# A nanobody against lambda head decoration protein D

On this target, bacteriophage lambda head decoration protein D, the nanobody covers a patch of hydrophobic strand residues, the loops around them and the C-terminal tail.

Target: MKLKLDVSDVTFMVSLAPVAKEYDGKHQTDKDGSLKWTTELIALGSSEDEGASVIKVVTTGEKPNLPKGQPVSVVDLEAVPWVSKQGTLGTAYRAAAINLAKAGK

Starting nanobody: QVQLQESGGGLVQAGGSLRLSCAVSGITVSRSAMYWYRQAPGKQRELVAIINKRGYTWYADSAKGRFTISRDNTKNTVYLQMDNLKPEDTAVYYCNALIGDYLYWGQGTQVTVSS

Numbering runs sequentially along each chain, without an antibody scheme. Each round changes the parent, the best design so far. All structures and outcomes here come from computer prediction, with nothing measured at the bench.

## CDR2 and CDR3 across the patch

Problem: What happens with Y to I at position 56 and T to N at 57, both in CDR2, plus L to G at 103 in CDR3?

Solution: The modelled interaction gets weaker. I56 keeps target L44 but loses the tyrosine's contacts with G45 and E50, while position 57 still only grazes L44. G103 retains its backbone hydrogen bonds to target K102 and G104 but has no side chain to cover P71. Either loss of packing could matter.

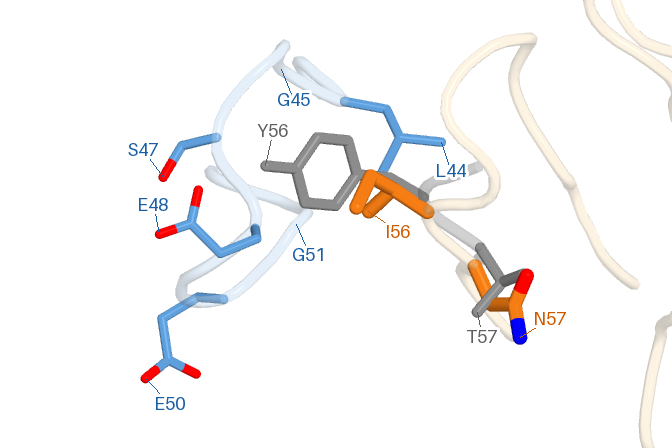
Y to I at 56 and T to N at 57 near target L44, G45 and E50, with old side chains gray, new ones orange and target residues blue. Throughout, dashed lines are the polar contacts of just the one model drawn; the text goes by what most predictions agree on, which may be fewer bonds.

Problem: What about Y to A at 56 with D to Q at 101?

Solution: Predicted strength holds about steady, so the parent stays. A56 touches only target L44, and Q101 preserves the backbone bond to target K102. New contacts may compensate for the missing ring: binder N52 bonds to the target's G45 backbone, and binder R54 pairs with D9 and touches S46.

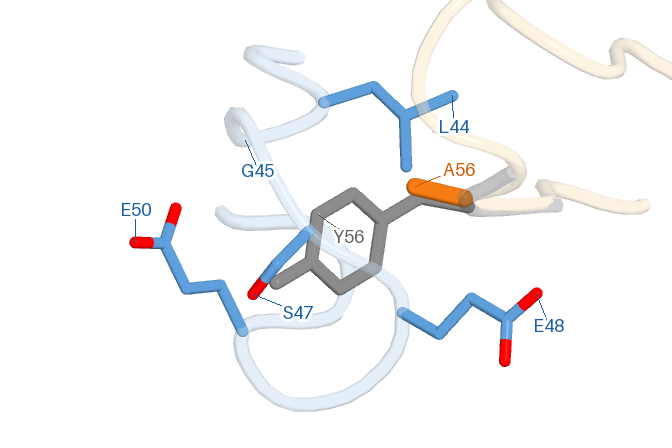
Y to A at 56 beside target L44, G45 and E50.

Problem: How does CDR2 take I to F at 50, N to S at 52 and W to K at 58?

Solution: The modelled interaction gets much weaker, with no reliable pose. In the parent, I50 and W58 cover target M13 and L44, and N52 bonds to the L44 backbone. Extra bulk, a shorter polar side chain or a charge against hydrophobic surface could each be responsible.

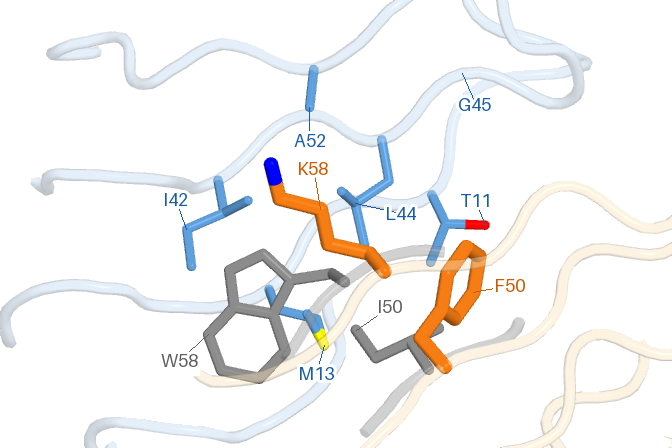
W to K at 58 and I to F at 50, with target M13, I42 and L44.

Problem: Suppose we combine N to K at 52, D to L at 101 and L to Y at 103?

Solution: A far weaker interaction is predicted, and the binder's placement becomes uncertain. Lysine may not fit where N52 meets the target's L44 backbone, and tyrosine may crowd target P71. Leucine also removes a negative charge near target K102.

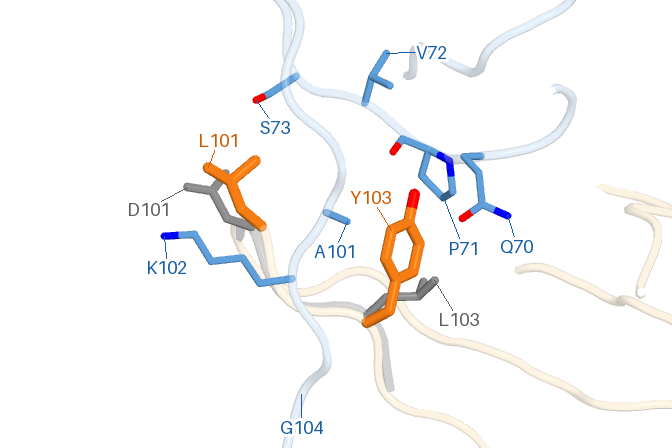
L to Y at 103 and D to L at 101, overlaid on the parent's pose near target P71 and K102.

## The strand face and its borders

Problem: What comes of Y to V at 35 in CDR1, Y to R at 56 and Y to E at 102?

Solution: The modelled interaction gets stronger, making this the new parent. V35 meets target M13 instead of P71, which binder L98 now contacts, suggesting a better hydrophobic fit. R56 keeps target L44 and bonds to the S47 backbone, while binder R54 forms a salt bridge with D9. E102 touches target G104 but not K102. No single change can claim the gain.

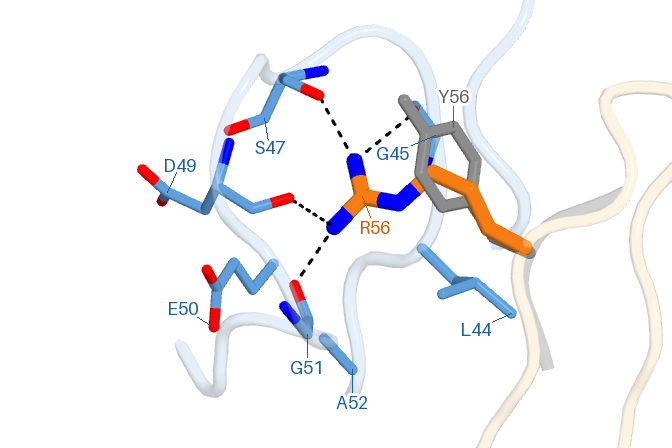
Y to R at 56 among target L44, S47 and E50.

Problem: Does it matter if we trim A to G at 33 and Y to F at 104?

Solution: The predicted interaction weakens. Binder A33 rested on target T11, whereas glycine makes no lasting contact. F104 still lies against target G104 and K105, so the lost methyl is the more visible explanation, though the tyrosine hydroxyl may count too.

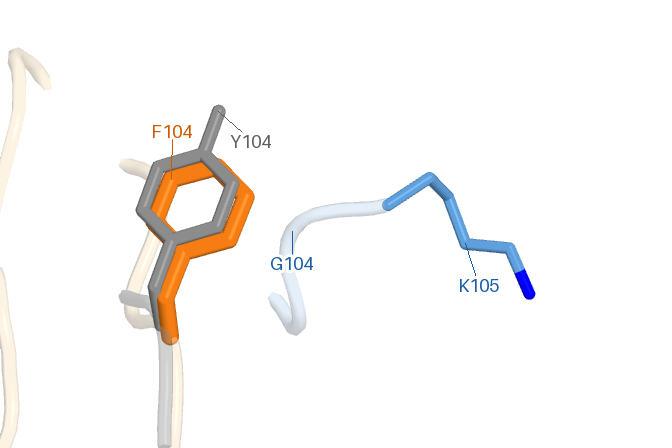
Y to F at 104 beside target G104 and K105.

Problem: Where do I to N at 50 and R to T at 56 lead?

Solution: To a much weaker modelled interaction, with no trustworthy pose. Asparagine puts a polar amide where isoleucine covered target M13 and L44, a likely poor match. Threonine also replaces the arginine that reached the target's S47 backbone.

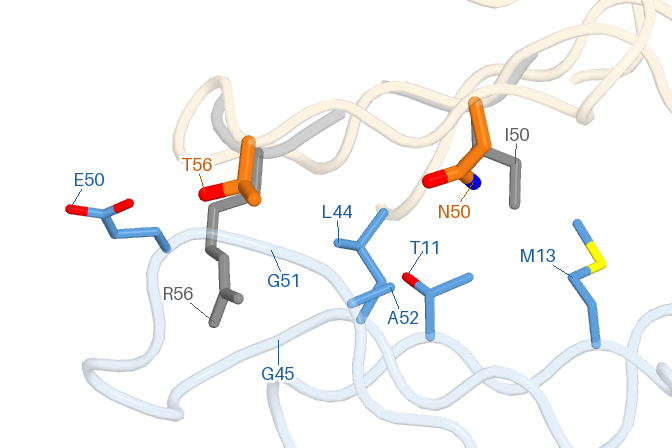
R to T at 56 and I to N at 50, overlaid on the parent's pose near target M13 and L44.

## The D9 edge and the tail

Problem: What follows from R to H at 54 and E to V at 102?

Solution: The interaction strengthens in the model, and both changes carry forward. H54 gives up the salt bridge to target D9 but sits against D9 and S46, and binder R56 now packs against S47. V102 only brushes the tail. Fit may matter more than charge at 54, though removing the glutamate could also help.

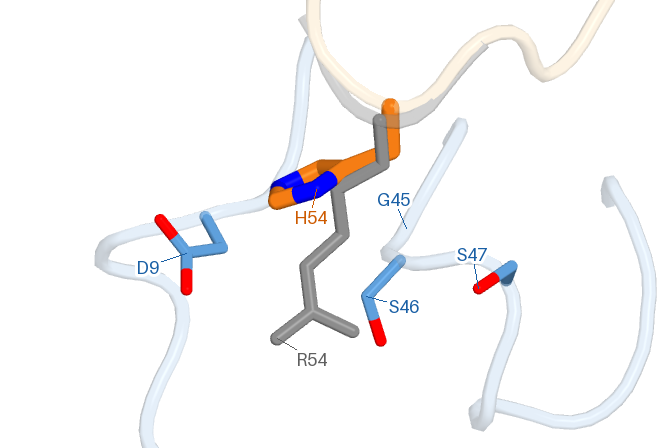
R to H at 54 next to target D9 and S46.

Problem: How does CDR3 respond to D to L at 101 and Y to G at 104?

Solution: The modelled interaction weakens sharply, leaving the pose unresolved. Binder D101 made a backbone bond to target K102, and binder Y104 lay on target G104. Leucine could in principle keep that bond, but losing the charge and the ring may unsettle the loop.

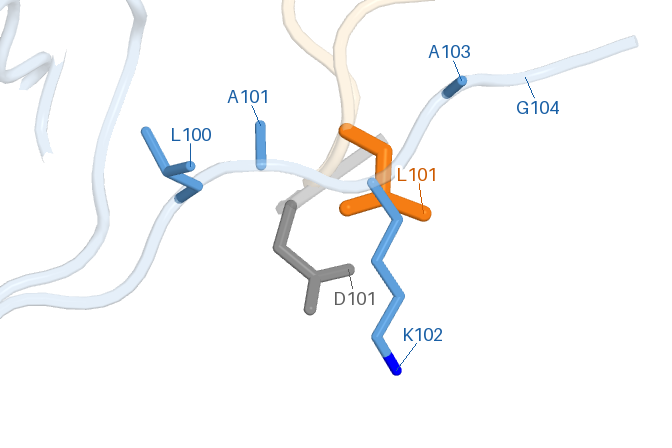
D to L at 101, overlaid on the parent's pose near target A101, K102 and G104.

## CDR2 along the L44 strand

Problem: What do R to S at 56 and W to Y at 58 bring?

Solution: The predicted interaction is essentially unchanged, and the parent stands. S56 touches target L44 and bonds to the G45 and S47 backbones. Y58 still covers I42 and L44 and adds A52, but binder L47 loses target M13. Gains and losses may cancel.

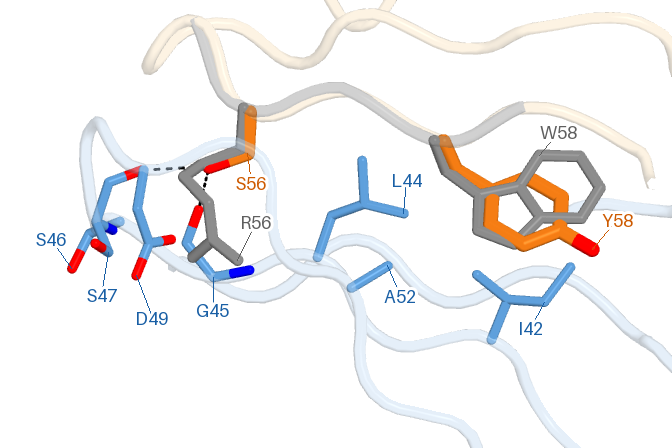
R to S at 56 and W to Y at 58, with target I42, L44, G45 and S47.

Problem: And H to R at 54 together with V to K at 102?

Solution: This pair makes the modelled interaction weaker. R54 restores the salt bridge to target D9 and keeps S46, and binder K53 gains contact with D9, so the contacts do not explain the drop. The new lysine touches target G104 and may be repelled by the lysine-rich tail.

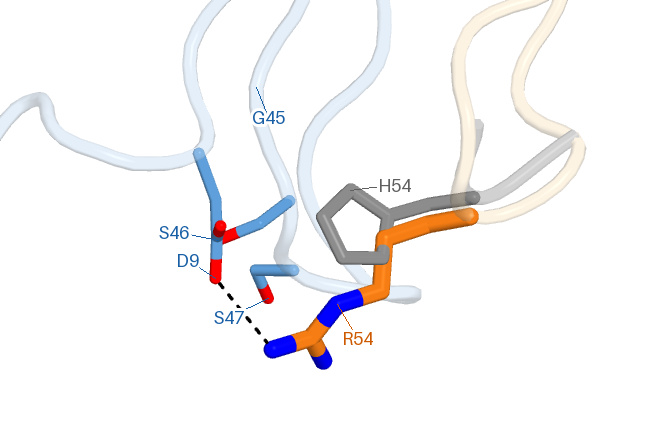
H to R at 54 near target D9 and S46.

Problem: What happens with I to V at 50, R to A at 56 and T to I at 57?

Solution: The model gives a stronger interaction, and this becomes the parent. V50 keeps target M13 and L44, A56 trades S47 for L44, and I57 skims L44, G51 and A52. Binder N52 gains a hydrogen bond to target T11, and H54 gains one to D9. Smaller side chains perhaps let CDR2 settle closer.

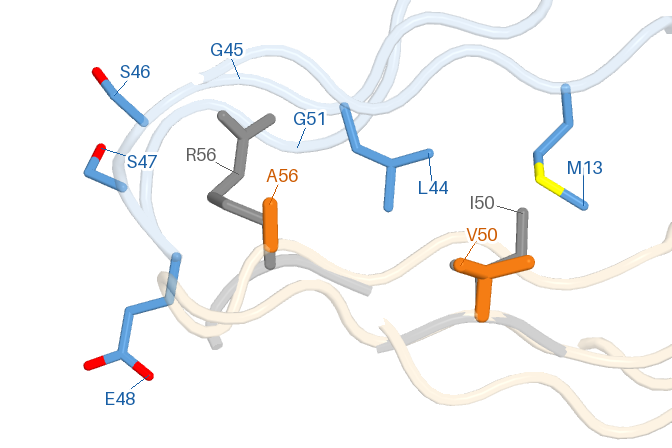
R to A at 56 and I to V at 50, with target M13, L44 and S47.

## Around I42, P71 and the tail

Problem: How do W to L at 58 and L to S at 103 fare?

Solution: The modelled interaction gets far weaker. L58 holds target I42 and L44 but misses A52, and S103 keeps its backbone bonds but leaves target P71. Binder L47 also loses target G69, and V50 loses M13, suggesting that packing loosens across the face.

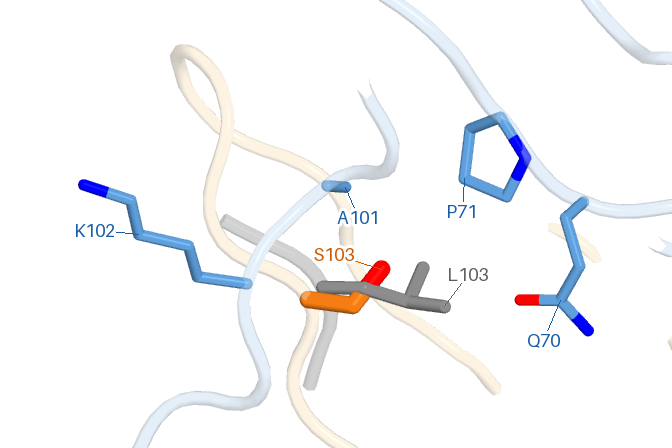
L to S at 103 beside target P71 and K102.

Problem: What about W to F at 58, L to A at 103 and Y to N at 104?

Solution: Here the predicted interaction is weaker. F58 preserves the tryptophan's partners, so suspicion falls more on CDR3: A103 no longer reaches target P71, and N104 only grazes the tail. Binder L47 again loses target G69.

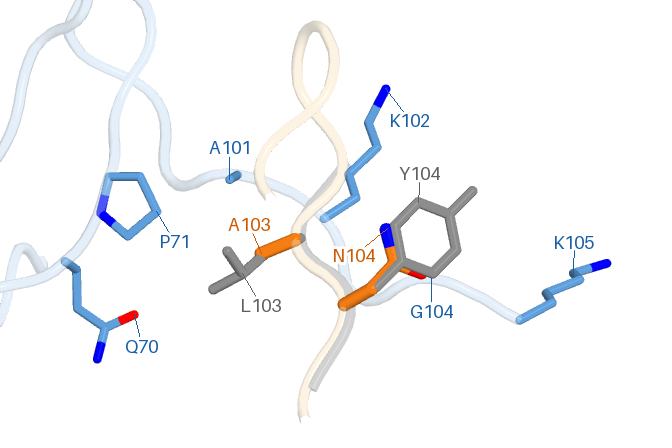
L to A at 103 and Y to N at 104, with target P71, G104 and K105.

Problem: What results from I to P at 57, V to G at 102 and Y to S at 104?

Solution: A large weakening is predicted, with no dependable pose. Binder I57 and V102 had only glancing contacts, but proline removes a backbone hydrogen-bond donor and glycine adds flexibility, so the loops may change shape. Serine also removes the ring from target G104.

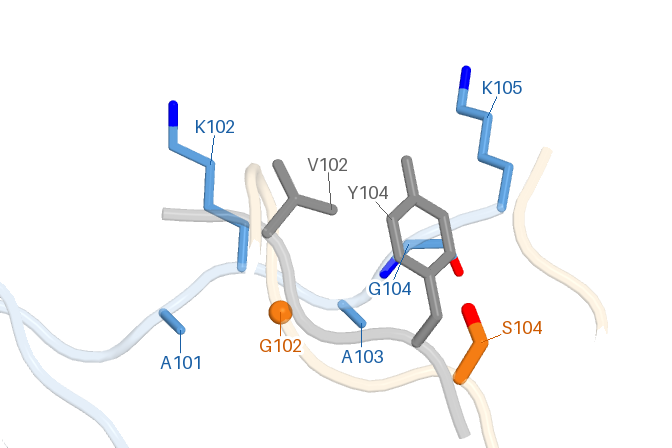
V to G at 102 and Y to S at 104, overlaid on the parent's pose along target K102 to K105.

Problem: How does the interface take V to Y at 50, A to R at 56 and W to I at 58?

Solution: The modelled interaction becomes much weaker, and no convincing pose emerges. Tyrosine may overfill the space against target M13 and L44, while isoleucine offers less cover for I42 and A52. Earlier parents carried R56, so it is the less likely cause.

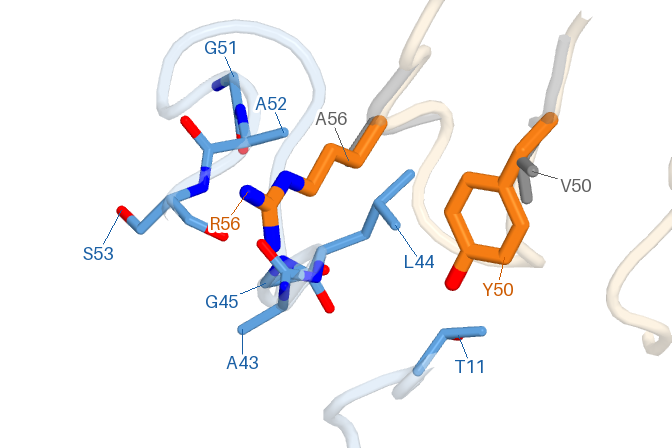
A to R at 56 and V to Y at 50, overlaid on the parent's pose near target T11, L44 and A52.

## The whole interface

The best design comes from round 12 and carries V35, V50, H54, A56, I57 and V102. Its modelled interaction is far stronger than the starting one, and its pose is predicted with confidence.

Final nanobody: QVQLQESGGGLVQAGGSLRLSCAVSGITVSRSAMVWYRQAPGKQRELVAVINKHGAIWYADSAKGRFTISRDNTKNTVYLQMDNLKPEDTAVYYCNALIGDVLYWGQGTQVTVSS

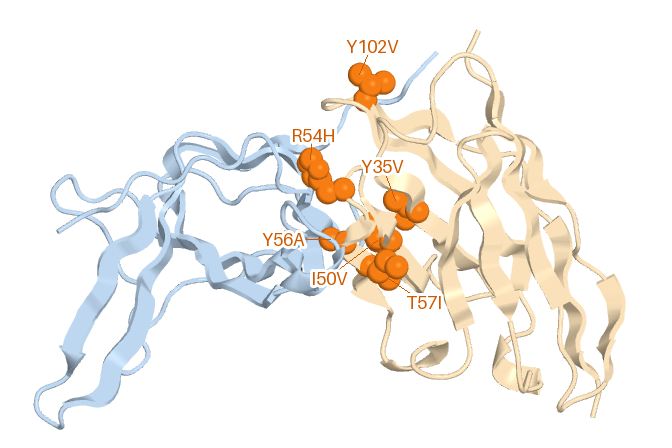
The final complex, with the target pale blue, the binder pale orange and changed side chains as orange spheres.

So what does this target want? Every round combined changes, so the preferences are inferences. Over target M13, I42 and L44, the predictions favor compact hydrophobic residues at binder positions 35 and 50, supported by L47, and an aromatic ring at 58. Position 56 accepts varied sizes, with alanine sufficient. At the polar edge, they favor binder N52 bonding to target T11 and the L44 and G45 backbone, with K53 and H54 facing D9.

Binder Y37 bonds to the target's G69 backbone, while L98 and L103 cover P71. Along the tail, the predictions favor keeping binder D101, which forms a salt bridge with target K102, the backbone bonds from 101 and 103, and Y104 against target G104.

They argue against bulky or polar residues at 50, non-aromatic residues at 58, and replacing N52, L103 or Y104. Lysine at 102 and glycine at 33 are also suspect.